# Mutating a minibinder against a Methanospirillum ABM domain-containing protein

Target, the ABM domain-containing protein from Methanospirillum: MSMLVVIAECRILPDHWQEFEEEMEIITELVKSESGCLRYDTTTSIEEPGLFYIIEEWESKEHFNAHLKTPHMVNHKNVAATWAAKPVRLSLYEVLTIQHIEI

Starting minibinder: NDDDDDDDDDDDDDDDNKEKKRKRRLLKYIKKQLAQFPPDEEIEDYIKTAIVLIKVLEKYVEDDPEAKKVYDKAIKKLIKLQKKLEKMQ

All structures here were modeled, so every effect on binding is a prediction rather than a measurement.

## K55->R

The K55->R mutation was predicted to be tolerated, with no real gain or loss. In the binder's second helix, K55 had hydrogen-bonded to the backbone of target S33. Arginine kept the charge but only grazed that serine, and binder V52 lost contact with target L30. The hydrogen bond seemed dispensable, and the starting design remained the baseline.

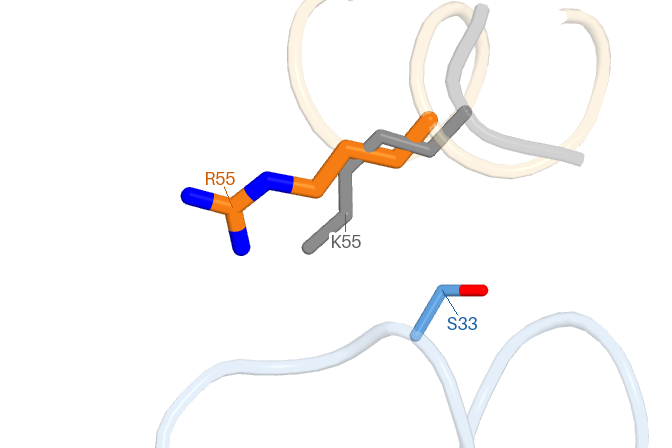
K55->R is shown beside target S33, with the old side chain in gray, the new one in orange and the target in blue. These views use one predicted model apiece and draw its polar contacts as dashes; the text goes by what most predictions agree on, which may be fewer bonds.

## Q33->M

With Q33->M, in the binder's first helix, predicted affinity was far higher. The glutamine had only brushed target P71, whereas methionine lay against target H72 and N75. Binder Y29 also gained contact with target I27 and hydrogen bonds to N75 and the H72 backbone, although binder R22 lost its packing with target E25. A flexible, nonpolar side chain probably filled this spot better and helped seat the nearby tyrosine. This mutant became the baseline.

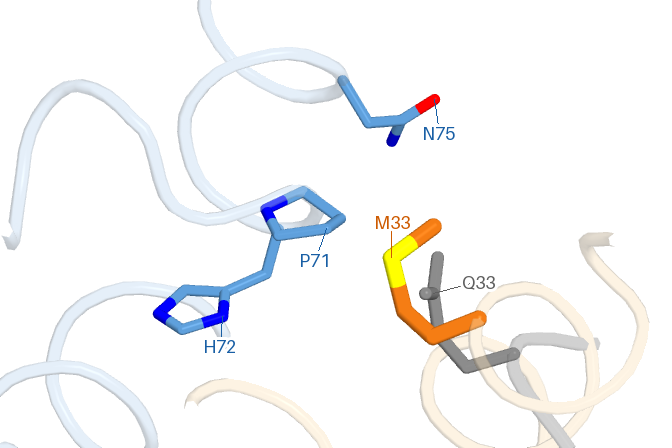
Q33->M is shown with target P71, H72 and N75.

## L53->V/V56->R

The L53->V/V56->R mutant was much less likely to bind, by the model. In the binder's second helix, L53 had rested on target L30, and V56 on E29 and L30. The mutant could not be placed reliably, so its contacts were unknown. Shortening one side chain and making the other long and charged plausibly spoiled the nonpolar cover over target L30, but neither could be blamed alone. Both were dropped.

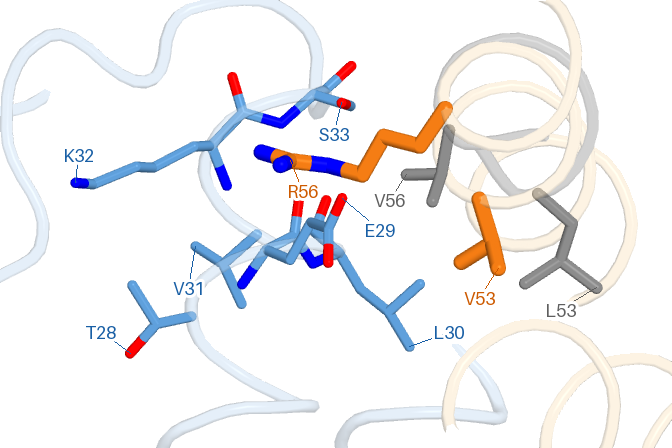
L53->V/V56->R is overlaid on the earlier design's pose, near target E29, L30 and S33.

## V52->T

V52->T was computed to be strongly unfavorable. This valine in the binder's second helix had touched target L30, S33, E34 and H72, and threonine retained only S33 and E34. Binder T49 also lost its hydrogen bond to target H72, and binder L53 came away from target L30. Threonine is nearly the same shape as valine, so the likely trouble was a hydroxyl replacing a methyl against a greasy surface. Valine stayed.

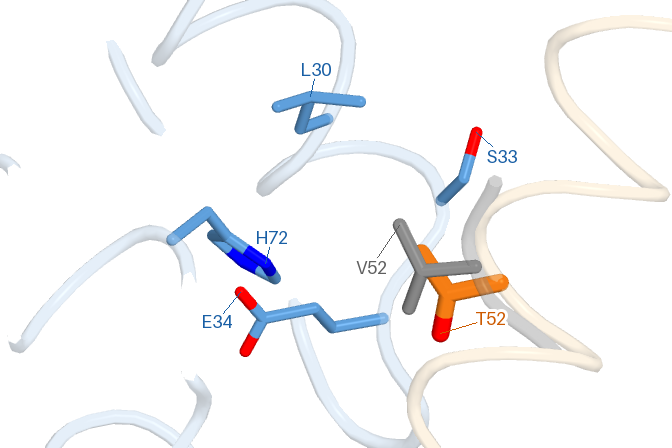
V52->T is shown among target L30, S33, E34 and H72.

## T49->S/L53->F

The T49->S/L53->F mutant, altered along the binder's second helix, was expected to be a stronger binder. Serine did what threonine had done, contacting target P71 and hydrogen-bonding to H72. Phenylalanine kept the leucine's contact with target L30 and also reached H72. In the first helix, binder R22, L26 and Y29 gained packing with target E25, L30 and H72, respectively, while binder K55 left target S33.

An aromatic ring spanning the leucine and histidine was an attractive explanation, but the mutations were not tested separately. Both joined Q33->M in the new baseline.

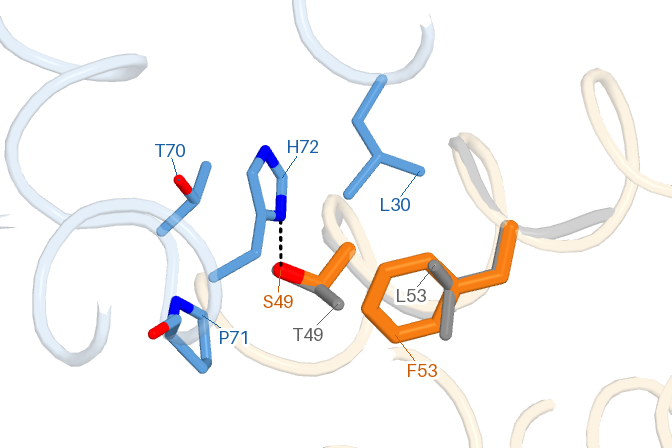
T49->S/L53->F is shown with target L30, T70, P71 and H72.

## R25->W

R25->W was predicted to be severely damaging. From the binder's first helix, the arginine had lain along target E22 and I26 and formed a salt bridge with E25. With tryptophan, the model found no convincing arrangement of the complex. A bulky, rigid ring may have fitted poorly beside these glutamates, though there were no contacts to confirm it. The baseline kept its arginine.

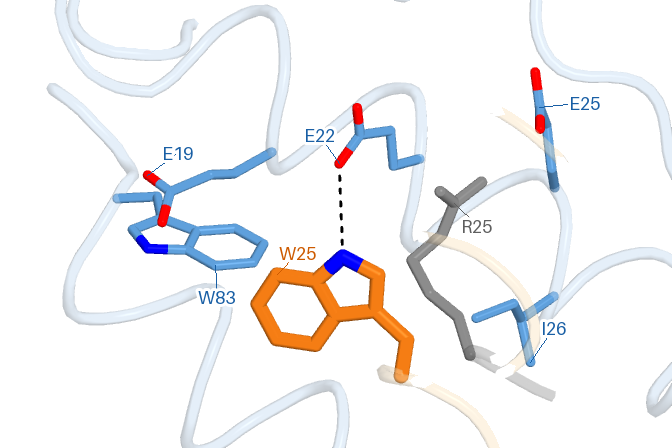
R25->W is shown near target E19, E22, E25, I26 and W83.

## L26->F

Predicted affinity was lower for L26->F. The leucine, in the binder's first helix, had contacted target I26 and L30. Phenylalanine kept both and added E29, and binder R25 gained a salt bridge to target E22. However, R25 lost target I26, and binder Y29 lost its packing with target H72 and its hydrogen bond to the H76 backbone. The larger ring seemed to unsettle its neighbors, and it was not adopted.

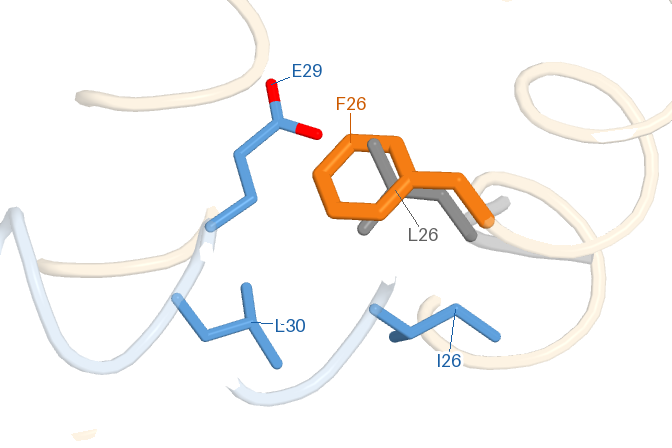
L26->F is shown against target I26, E29 and L30.

## I51->T

I51->T was computed to be neutral. Although position 51 lay in the binder's second helix, next to V52, neither isoleucine nor threonine made lasting contact with the target. The only difference was that binder K55 touched target S33 again. A hydroxyl presumably cost little outside the interface, and the baseline was unchanged.

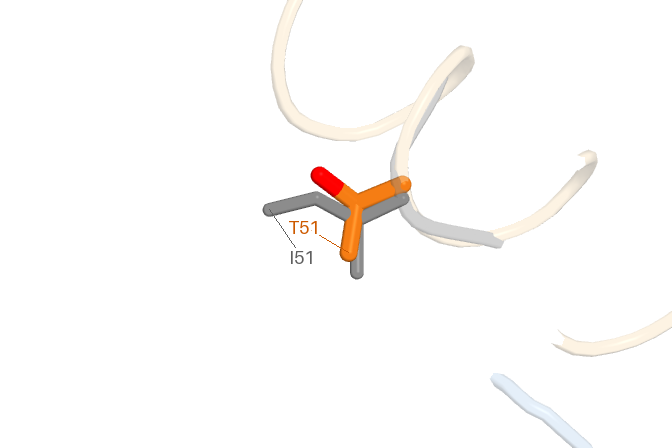
I51->T is shown with no target residue close enough to draw.

## F53->P

F53->P was expected to give a far weaker binder. Where the phenylalanine had covered target L30 and H72, proline scarcely reached L30. Binder L26 lost target I26, and binder Y29 lost target I27 and its bond to the H76 backbone. New contacts from binder K55 to target S33 and binder K59 to target E29 did not compensate. Proline removed the ring and, lacking a backbone NH, probably also distorted the second helix. It was discarded.

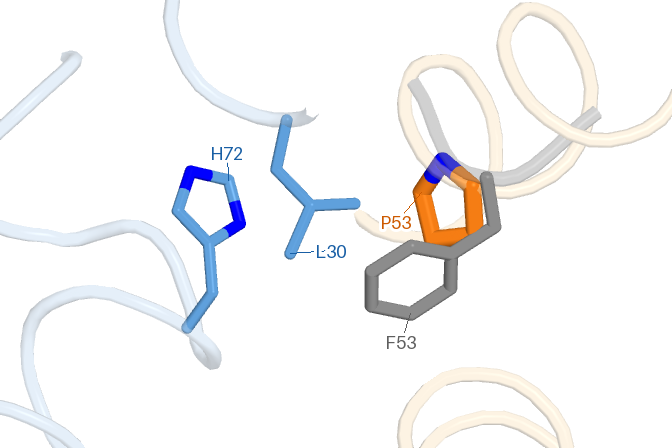
F53->P is shown beside target L30 and H72.

## L26->K/V56->A

The model made L26->K/V56->A, with a mutation in each of the first two helices, far less likely to bind. Lysine gave up the leucine's contacts with target I26 and L30 and turned to E29, forming a salt bridge. Alanine hardly reached target E29 and L30, which valine had covered. Binder R25 and Y29 also lost contacts, with target I26 and I27 among others. The new charge pair apparently could not repay the lost nonpolar packing, though each mutation's share was unknown. Neither was kept.

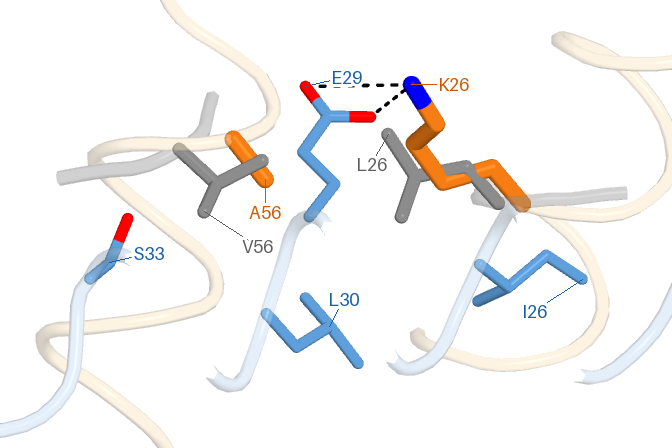
L26->K/V56->A is shown with target I26, E29, L30 and S33.

## K32->N

Predicted affinity hardly moved with K32->N. The lysine, in the binder's first helix, had hydrogen-bonded to target N75, while the shorter asparagine made no persistent contact. That bond was probably worth little, as is common when water can take the place of either partner. The baseline stood.

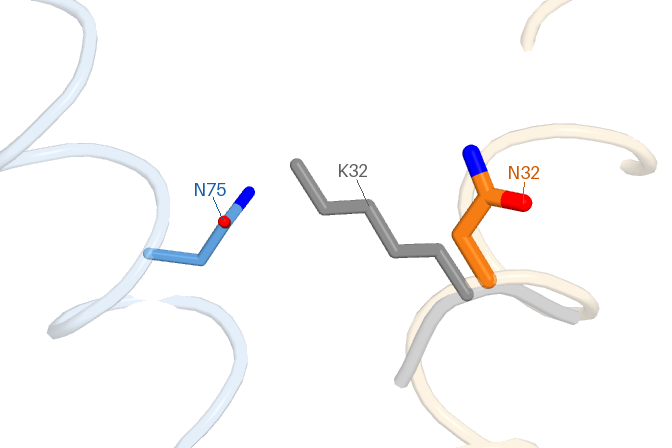
K32->N is shown near target N75.

## V56->S

V56->S was computed to be highly unfavorable. The binder's valine had sat against target E29 and L30, and with serine no dependable complex emerged. Unlike the earlier arginine and alanine mutants, this one changed position 56 alone. All three fared badly, consistent with a need for a compact nonpolar side chain large enough to reach target L30. Serine's weak preference for helices may have contributed too. V56 was retained.

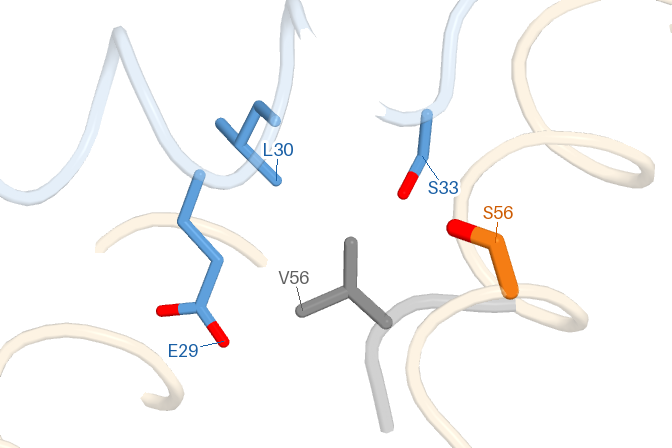
V56->S is overlaid on the earlier design's pose, beside target E29, L30 and S33.

## K32->R/F53->W

The K32->R/F53->W mutant was predicted to be damaging. Arginine only skimmed target N75, losing the lysine's hydrogen bond. Tryptophan touched target P71 and hydrogen-bonded to H72, but abandoned L30. Binder V52 also lost target L30, binder S49 its bond to target H72, and binder D45 its contact with target K69, while binder Y29 picked up target E23.

Since K32->N had shed the N75 bond harmlessly, the oversized tryptophan was the likelier cause, although it was never tested alone. Neither mutation was carried forward.

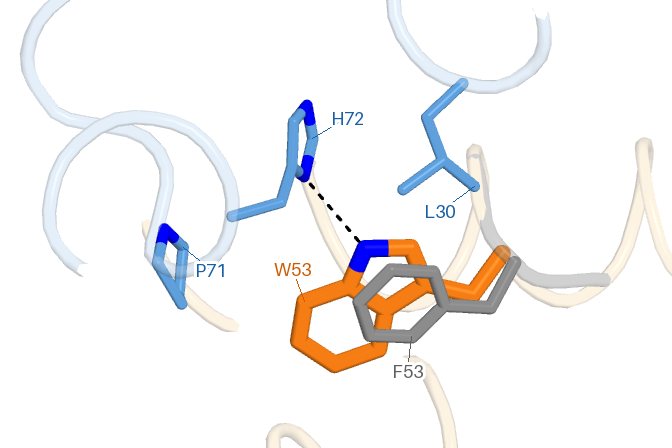
F53->W is shown with target L30, P71 and H72.

## D11->P/D14->G

D11->P/D14->G was predicted to be tolerated, leaving affinity about level. Both positions lay in the aspartate-rich start of the binder's first helix, and neither engaged the target before or after. Proline and glycine usually weaken helices, so this stretch seemed to matter little to the interface. The baseline kept both aspartates.

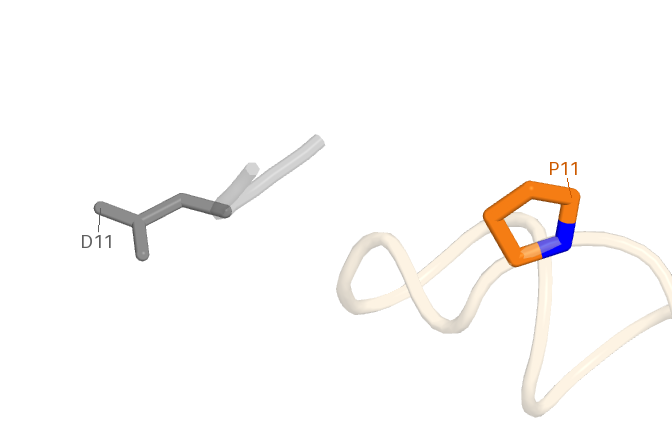
D11->P is shown with the old binder overlaid on the new pose and no target residue near enough to draw.

## P39->E

By the model, P39->E was less likely to bind. Position 39 sat in the loop between the binder's first two helices, and neither residue there held any contact with the target. Even so, binder Y29 lost its packing with target H72 and its bond to the H76 backbone, and binder K32 lost target N75, while binder S49 gained a bond to the H72 backbone. No direct contact explained this; perhaps the rigid proline had helped align the helices. It stayed in the baseline.

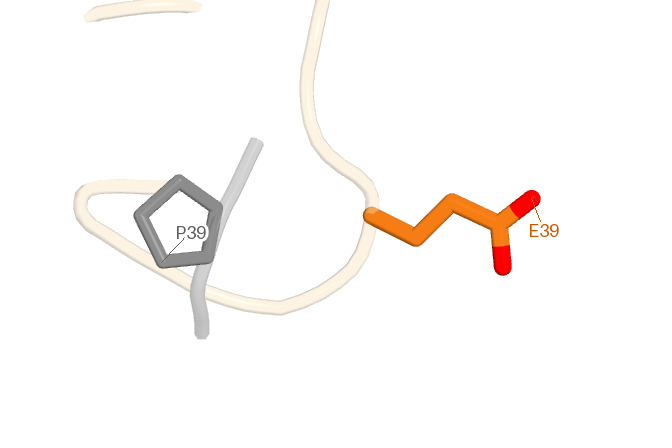
P39->E is shown with the old binder overlaid on the new pose and no target residue within drawing range.

## R25->S

R25->S was expected to bind about as well as the baseline. Serine still touched target I26, but the arginine's contact with E22 and salt bridge to E25 disappeared, as did the contact between binder L26 and target I26. The salt bridge thus looked optional, suggesting that tryptophan had suffered from its bulk rather than from the missing charge. With nothing gained, R25 remained.

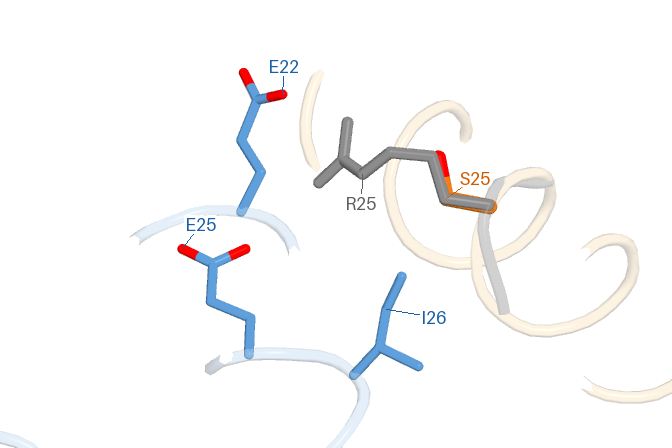
R25->S is shown with target E22, E25 and I26.

## R25->Q/Y29->F

For R25->Q/Y29->F, both in the binder's first helix, predicted affinity was essentially unchanged. Glutamine kept target I26 and hydrogen-bonded to E22, giving up the E25 salt bridge. Phenylalanine preserved the tyrosine's packing with target I26, I27, L30 and H72, but not its hydrogen bonds to N75 and the H72 and H76 backbones. Binder K21 gained a salt bridge to target E22, and binder I30 lost target L30. The ring seemed to matter more than its hydroxyl, unless the new polar contacts masked a loss. The baseline was not replaced.

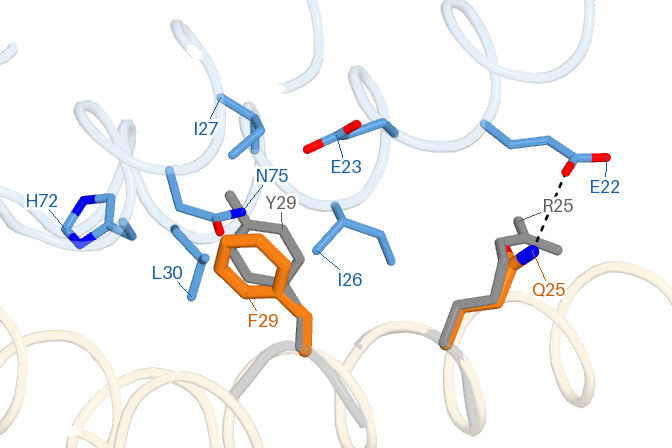
R25->Q/Y29->F is shown with target E22, I26, I27, L30, H72 and N75.

## The final design and what the target wanted

The best design overall was Q33->M/T49->S/L53->F, predicted to bind far better than the start through a confidently modeled interface.

Final sequence: NDDDDDDDDDDDDDDDNKEKKRKRRLLKYIKKMLAQFPPDEEIEDYIKSAIVFIKVLEKYVEDDPEAKKVYDKAIKKLIKLQKKLEKMQ

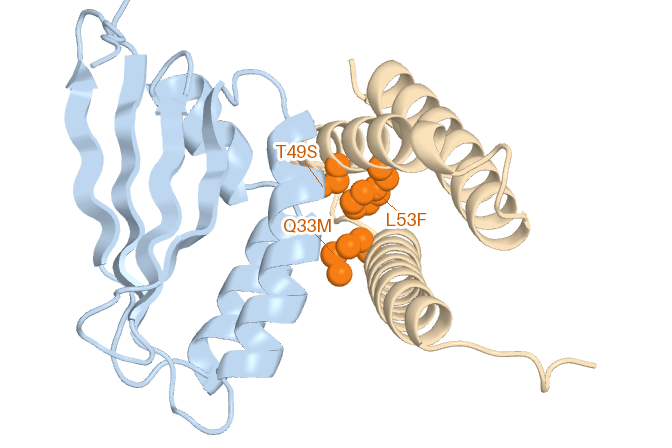
The whole final complex is shown with the target in pale blue, the binder in pale orange and the side chains that differ from the start as orange spheres.

The predictions favored close nonpolar packing over target I26, I27 and L30 and the adjoining P71 and H72. On the binder's first helix, that meant leucine at 26, an aromatic ring at 29 and methionine at 33, the clearest single gain. On the second, it meant valines at 52 and 56, and phenylalanine at 53 together with serine at 49, which hydrogen-bonded to target H72.

Polar contacts from binder positions 25, 32 and 55 appeared negotiable. Binder R22, K59 and Y60 made salt bridges or a hydrogen bond with target E29, but were never varied.

The models argued against polar side chains at binder positions 52 and 56, extra bulk at 25 and 26, proline and probably tryptophan at 53, and replacing the loop's P39 with glutamate. Above all, they favored keeping target L30 snugly covered over trading that packing for a new salt bridge or hydrogen bond.